Shaping an antibody Fv to the loops of a c-type cytochrome

A surface made largely of loops poses a mixed chemical problem: its valines and prolines present small nonpolar patches, while the backbone between them and the charged side chains nearby need polar partners or water. The site considered here is such a surface, on a c-type cytochrome from Pseudomonadota. All structures and outcomes come from a predictive model, and binding has not been measured.

The target sequence is: MKPLLTSLLLAAAMLAGQAHASAELAQKNNCLACHSVDKKVVGPAFKDIAAKYKGQNVQAKLEEKVKKGGSGSFGPVPMPPNPQVSDADLKTLVKWILSQ

The starting antibody Fv is: VH: QVQLVQSGAEVKKPGSSVKVSCKASGGTFSLEAFGWVRQAPGQGLEWVGSVFVLLGFKNYARKFQGRVTITADKSSNIAYMELTSLRFEDTAVYYCARLDTEYSTSPGYPGSISMDVWGQGTTVTVSS VL: QSALTQPPSASGSPGQSVTISCTGTYNDIGKYNYVSWYQQHAGKVPKLMIFEVSKRASGVPDRFSGSKSGNTASLTVSGLQAEDEADYYCSSYNIDEYIFVFGGGTKLTVL

Modelled complex:
Amino acid sequence: MKPLLTSLLLAAAMLAGQAHASAELAQKNNCLACHSVDKKVVGPAFKDIAAKYKGQNVQAKLEEKVKKGGSGSFGPVPMPPNPQVSDADLKTLVKWILSQ
Amino acid sequence: QVQLVQSGAEVKKPGSSVKVSCKASGGTFSLEAFGWVRQAPGQGLEWVGSVFVLLGFKNYARKFQGRVTITADKSSNIAYMELTSLRFEDTAVYYCARLDTEYSTSPGYPGSISMDVWGQGTTVTVSS
Amino acid sequence: QSALTQPPSASGSPGQSVTISCTGTYNDIGKYNYVSWYQQHAGKVPKLMIFEVSKRASGVPDRFSGSKSGNTASLTVSGLQAEDEADYYCSSYNIDEYIFVFGGGTKLTVL
């Protein structure tokens, strides 16, 4: 009973910490200037991106899109490149975006 | 509810420059995009170029490359189009328009873009 | 830059239907749904009528409809009224260059 409760609390804390770190990465890298989780700003909401690709294996495709920029996937407005974002942070960011 | 009010008519000599202004109200200027379209007397509509304000992203029709500069001033909520090295064939009404964009959640469908709000136009006459 | 081809004129009697065509390339019209239609009365500013091939702009009566087949978009004005007499322009958005391309315009006359 006690070890199982401790394990569940640790797992929940790690997931909450990961969600906070990924939201912080989005803010640190200026993603939130053009995106929000729930609503269109200049670019699409992250929830709409996640909904569009539900059930598809697009992790690597979206990492490349974030790094290099471009258009055509969601709409007519180009996304600027983000060469400053490390490959590790890209993986974390895109995984977080797709979980929305 | 977005409204676009343009600067007044201009008479210019060949070889000079003109800068047309487009003041926007009723929206959030930094989140807007504006296009410029011209219409020579008795002619059709012709794309000049655009700016996406927050991105600073600009595009120009190939015909105007090197002669046109499109800018936006967030502090005044004014978009500008400047055309240099004016020629007689640059005589036209110049319109600004808001670019309205939509995004799609459907795979393979990229959404839409259109000019939903137009300014009243600015007549530019190039004569010697 | 490519241009879209429209007939220079069209006409109809009150109550009839008129269809205006707009032909471009696969990349201009066939591949994407970036077609829009603009109405311009003499001496007036253009007004958005149709966007995304077939969606009516706010306040546009349902007698205006849009469609496409292959590389040709069409604007249909049914129940023609005198106030429909105007110039009509199609446009497409070139996503590779981020520019609009217009048709040459069609003068619609109501007889």

Numbering is sequential along each chain, and residues without a heavy-chain or light-chain label belong to the target. Each variant is built on and compared with the template, the best design so far.

By the model's reckoning, the heavy-chain L55P+G108Q variant is a stronger binder than the starting design, and it becomes the template. The proline keeps the leucine's contacts with target V42 and P80, while the glutamine finds no steady partner. Heavy-chain L31, F52 and L54 gain contacts with V42, P78 and C34, respectively. A stiffer CDR-H2 may seat these neighbours better, although the two mutations are not separated.

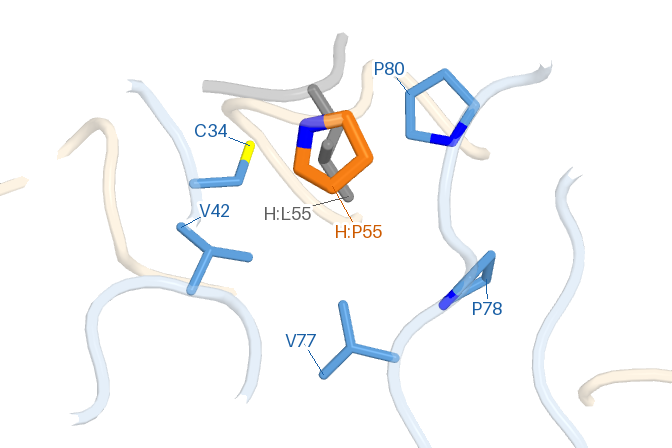
Heavy-chain L55P, with the old side chain gray, the new one orange, and target C34, V42, V77, P78 and P80 blue. Throughout, dashed lines are the polar contacts of just the one model drawn; only those that persist from model to model count as bonds in the text.

Assessed for binding, heavy-chain F52R+T105D with light-chain I95N is predicted to be far weaker than the template, and has no reliable pose. The phenylalanine lay against V77 and P78, the threonine against D48, and the isoleucine along the loop from S71 to P76. Polar groups on nonpolar surfaces, or a carboxylate beside D48, could each be responsible.

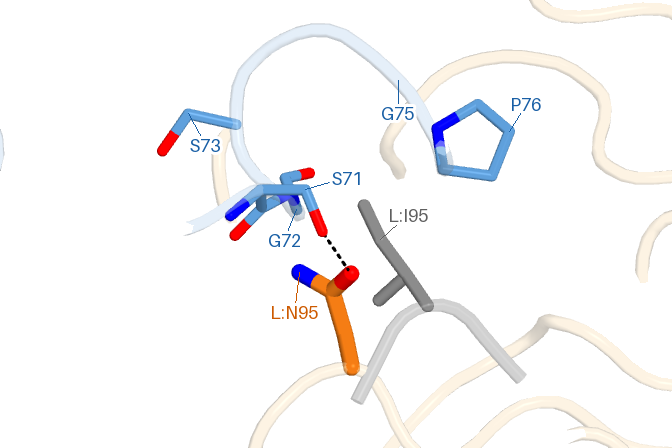
Light-chain I95N beside target S71, G72, S73, G75 and P76.

In the heavy-chain T101V variant, the modelled interaction is roughly preserved, and the template stands. Valine gives up the hydroxyl's hydrogen bond to K40 but rests against that lysine, keeping the backbone bond to it and the contacts with P76 and V77. The hydroxyl therefore seems dispensable.

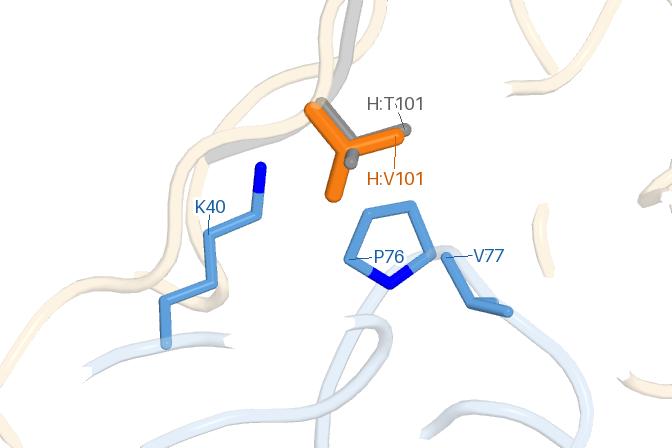
Heavy-chain T101V with target K40, P76 and V77.

Light-chain Y93S modifies CDR-L3, and predicted affinity falls sharply. The tyrosine both covers P76 and hydrogen-bonds to its backbone. Serine is probably too short to do either, and the model cannot place the variant with confidence.

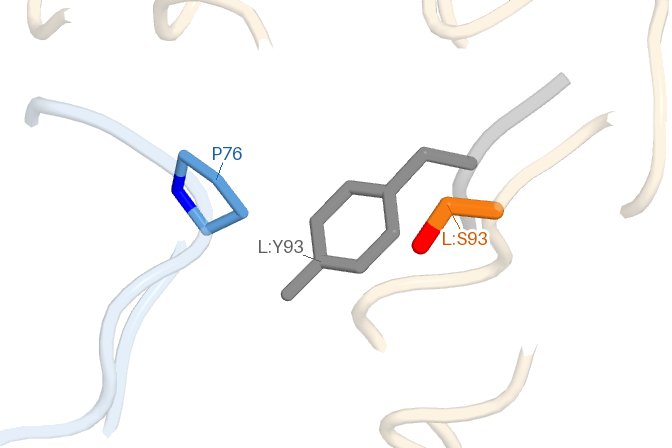
Light-chain Y93S beside target P76.

If the antibody is given heavy-chain F52I, it is expected to bind worse. Isoleucine retains V77 but misses P78, while heavy-chain L31 and P55 lose V42 and heavy-chain T105 loses D48. The broad aromatic ring appears to support packing beyond its own position.

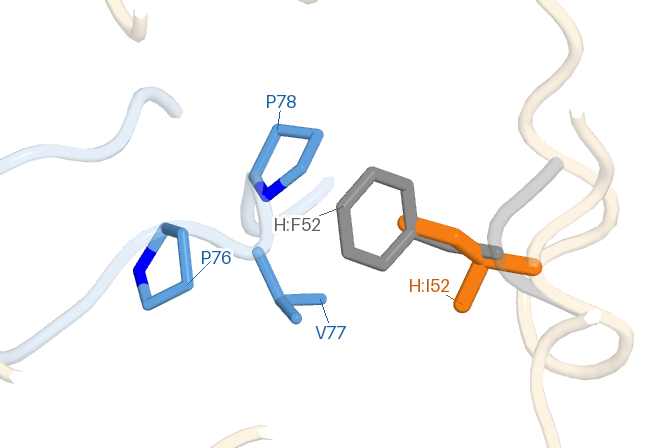
Heavy-chain F52I against target P76, V77 and P78.

Computed binding, given heavy-chain Y103L with light-chain Y93I, drops steeply, leaving no dependable pose. The heavy-chain tyrosine spans two target loops, touching K40, G43, P44 and F74 through V77, and bonds to the backbone of V42. Neither aliphatic replacement can supply a tyrosine's hydrogen bond, though their shares of the loss are unknown.

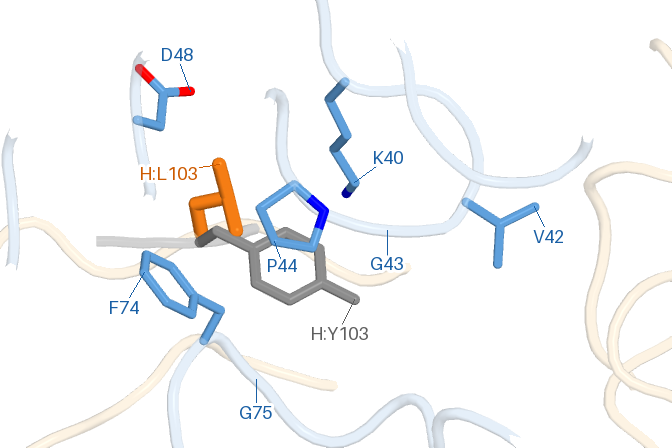
Heavy-chain Y103L among target K40, V42, G43, P44, D48, F74 and G75.

The model rates heavy-chain L54I a weaker binder than the template and leaves its placement uncertain. The leucine fits against C34 and V42. Isoleucine is equally large and also nonpolar, so branching nearer the backbone is the likely difficulty.

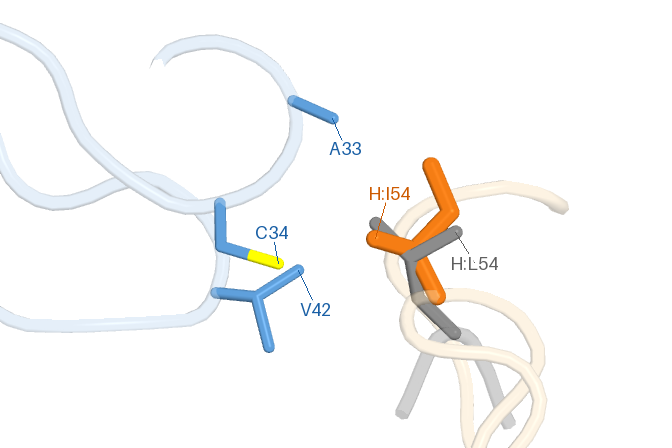
Heavy-chain L54I near target A33, C34 and V42.

When heavy-chain F52K+Y103Q+S106W is assessed, it is predicted to bind far less strongly, with no trustworthy pose. The serine only grazed K52, whereas the two aromatic residues covered much of the nonpolar loop surface. Exchanging those rings for flexible polar chains is a plausible cause.

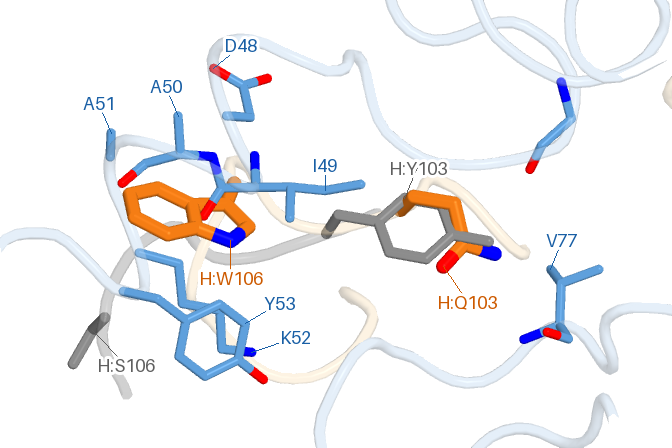
Heavy-chain Y103Q+S106W laid onto the template's pose, with target V42, D48 through Y53, and V77.

In the heavy-chain T101W variant, the predicted interaction is strengthened, and this becomes the template. Tryptophan retains the backbone bond to K40 and the contacts with P76 and V77. In place of threonine's side-chain bond to K40, it lies against K40 and V42 and donates a hydrogen bond to the V42 backbone. This reach, which valine lacks, apparently outweighs the contacts lost by heavy-chain L31 with V42, heavy-chain F52 with P78, and light-chain I95 with S71.

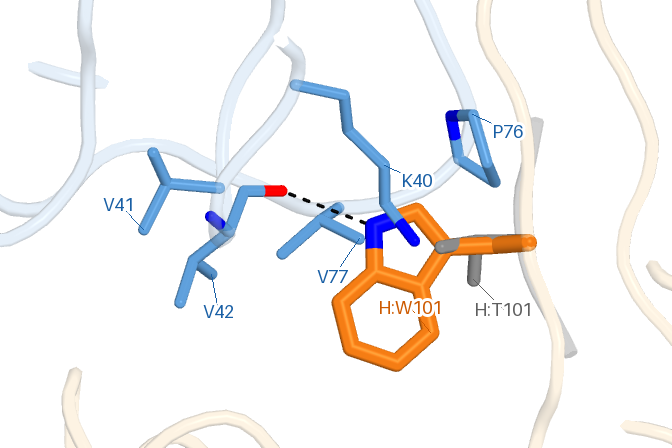
Heavy-chain T101W with target K40, V41, V42, P76 and V77.

Through heavy-chain W101L+S104T+T105I, expected affinity falls a long way, and no clear pose emerges. The serine had only brushed K52 and F74, and the threonine lay against D48 and A51. Loss of the indole's breadth and hydrogen bond is the readiest explanation, but the other mutations may contribute.

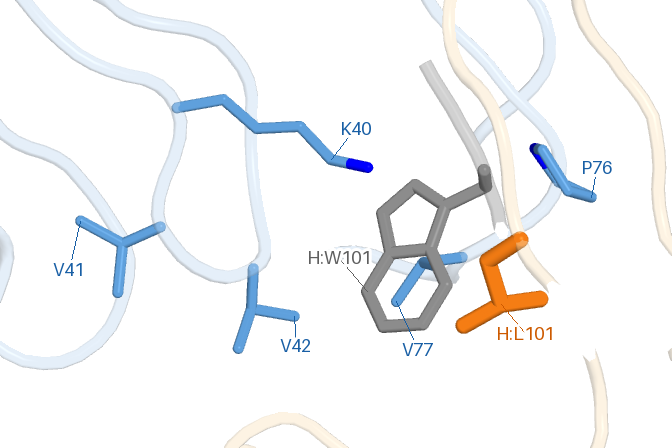
Heavy-chain W101L with target K40, V41, V42, P76 and V77.

If given heavy-chain T105L+S106I, the antibody is expected to bind much as before, so the template is kept. Leucine holds D48 but loses A51, and isoleucine, like serine, hardly reaches K52. Heavy-chain S104 and Y109 gain backbone bonds to K52, and heavy-chain P110 meets S73, without evident net benefit.

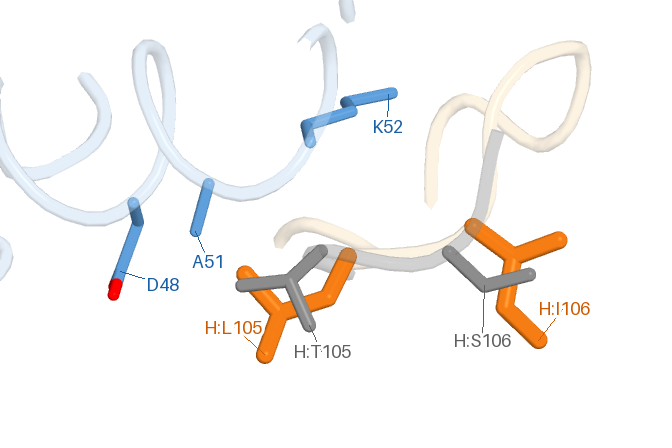
Heavy-chain T105L+S106I beside target D48, A51 and K52.

Modelled binding, given heavy-chain Y103I with light-chain I95A, drops greatly, and the complex is poorly defined. The first mutation removes the ring spanning the two loops and its bond to V42; the second shortens a side chain that touched G75 and P76. Both probably leave loop surface uncovered.

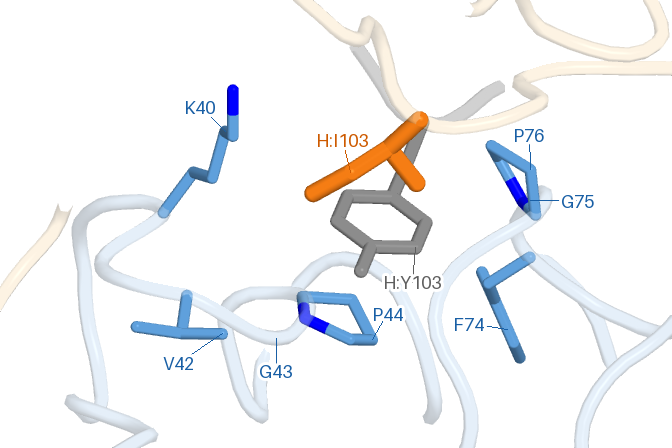
Heavy-chain Y103I among target K40, V42 through P44, and F74 through P76.

By the model's estimate, heavy-chain Y103F+Y109T+I113F is a far weaker binder, with no assured pose. The first phenylalanine keeps the ring but lacks the hydroxyl that bonds to V42, while the second may crowd P76, where isoleucine fitted. Heavy-chain Y109 had little contact with K52. The loss cannot be assigned to the missing hydroxyl alone.

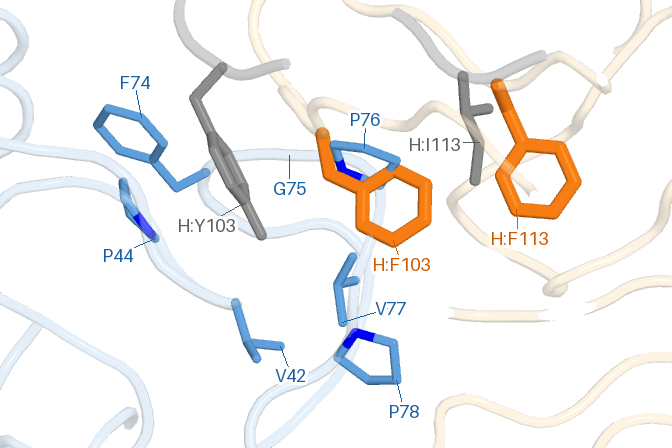
Heavy-chain Y103F+I113F laid onto the template's pose, with target V42, P44 and F74 through P78.

On assessment, heavy-chain E102D+S106F with light-chain Y98L is predicted to bind about as strongly as the template, which remains in place. Both heavy-chain positions stay marginal, the first near K40 and P76, the second near K52. The leucine keeps P78 but relinquishes S71 and P76, while heavy-chain F57 gains P80. These positions seem comparatively tolerant.

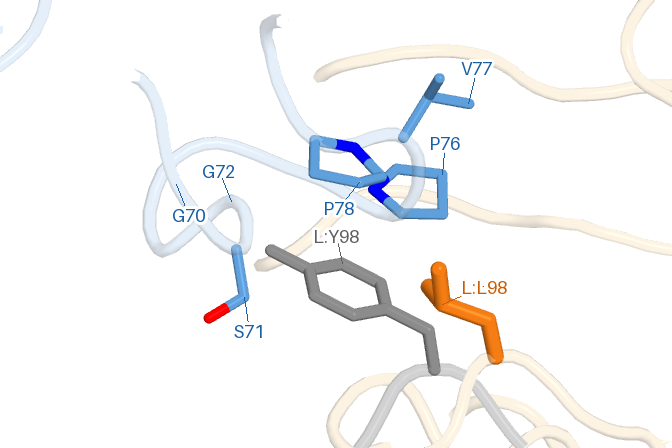
Light-chain Y98L with target G70 through G72 and P76 through P78.

In the variant combining heavy-chain Y103L+T105N with light-chain Y93I, the computed interaction is greatly weakened and its geometry uncertain. The tyrosine bonds to V42 and P76 are again removed. Since that pair of mutations was already very damaging on an earlier template, little can be inferred about asparagine beside D48 and A51.

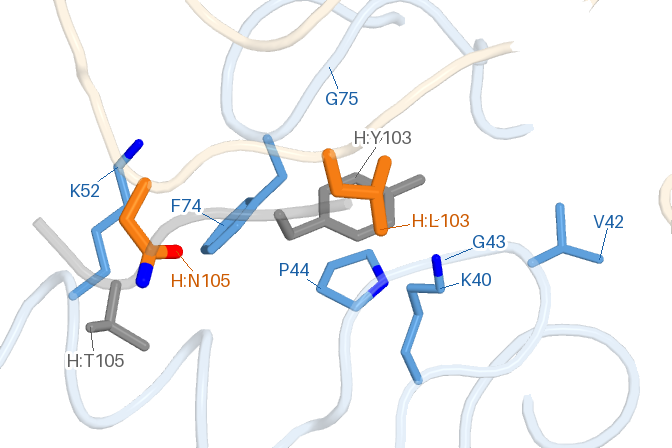
Heavy-chain Y103L+T105N with target K40, V42 through P44, K52, F74 and G75.

The antibody is modified through heavy-chain S106I+Y109K with light-chain Y34L, and its predicted affinity rises, making this the template. The isoleucine remains at the fringe of K52, and the leucine gives up the tyrosine's contact with P76. Heavy-chain K109 and S104 gain backbone bonds to K52, and heavy-chain P110 reaches S73. Similar gains accompanied heavy-chain T105L+S106I without benefit, so the contacts do not fully explain the improvement.

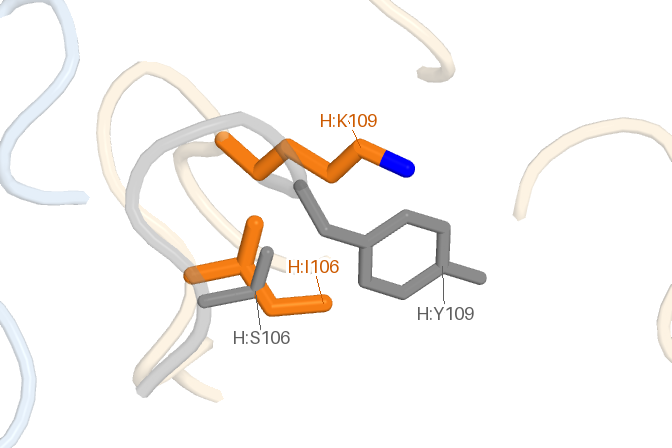
Heavy-chain Y109K+S106I, with no target residue close enough to be drawn.

If the antibody receives heavy-chain F57K+D100N+T105L, it is predicted to bind better, and these mutations are carried forward. Lysine keeps the contact with P78, leucine keeps D48, and asparagine, like aspartate, has no steady target partner. Heavy-chain L31, F52 and P107 gain V42, P78 and Q56, respectively, while heavy-chain Y103 loses its packing against V42 but retains the hydrogen bond. The benefit may come from a resettling of the loops, which no single mutation can claim.

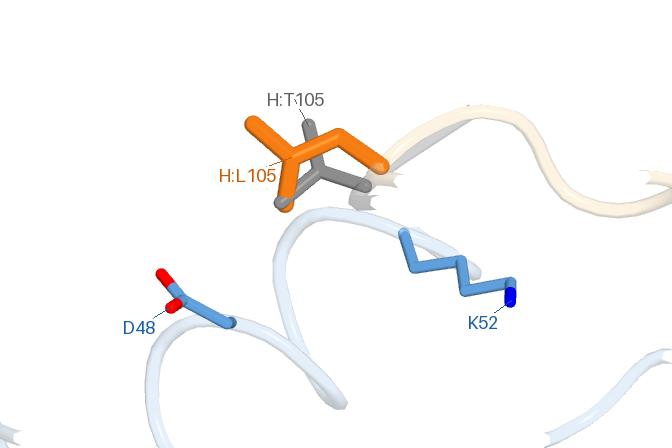
Heavy-chain T105L beside target D48 and K52.

This last variant is the best overall, with a confidently modelled interface and predicted binding far better than at the start. It carries heavy-chain L55P+F57K+D100N+T101W+T105L+S106I+G108Q+Y109K and light-chain Y34L.

Its sequence is: VH: QVQLVQSGAEVKKPGSSVKVSCKASGGTFSLEAFGWVRQAPGQGLEWVGSVFVLPGKKNYARKFQGRVTITADKSSNIAYMELTSLRFEDTAVYYCARLNWEYSLIPQKPGSISMDVWGQGTTVTVSS VL: QSALTQPPSASGSPGQSVTISCTGTYNDIGKYNLVSWYQQHAGKVPKLMIFEVSKRASGVPDRFSGSKSGNTASLTVSGLQAEDEADYYCSSYNIDEYIFVFGGGTKLTVL

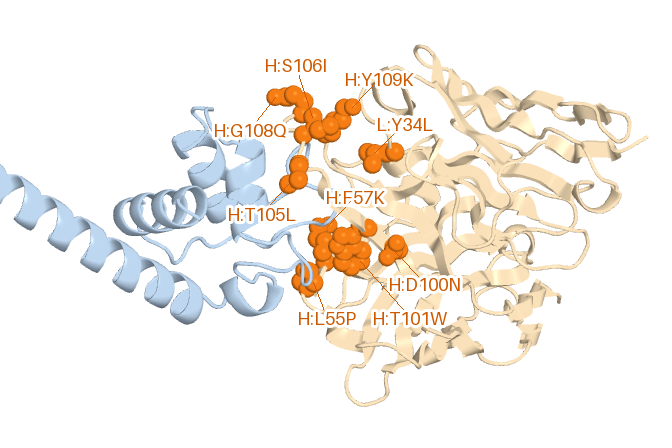
The final complex, with the target pale blue, the antibody pale orange, and side chains that differ from the start as orange spheres.

The predictions favor aromatic side chains that both cover the target's loops and hydrogen-bond to their backbone: heavy-chain W101 and Y103 at V42, and light-chain Y93 at P76. Single mutations support heavy-chain W101 and light-chain Y93; heavy-chain Y103 is changed only in combinations, all predicted to be far worse. Around this core, the model prefers heavy-chain F52 against V77 and P78 and heavy-chain L54 against C34 and V42, with isoleucine a poorer substitute at either.

There appears to be more freedom at heavy-chain positions 55, 57, 102, 105, 106 and 109 and light-chain positions 34 and 98, and the hydrogen bonds to target K52 come from the CDR-H3 backbone. The predictions argue against shrinking the central aromatic residues, stripping their hydrogen-bond donors, or replacing the nonpolar core with flexible polar or charged side chains.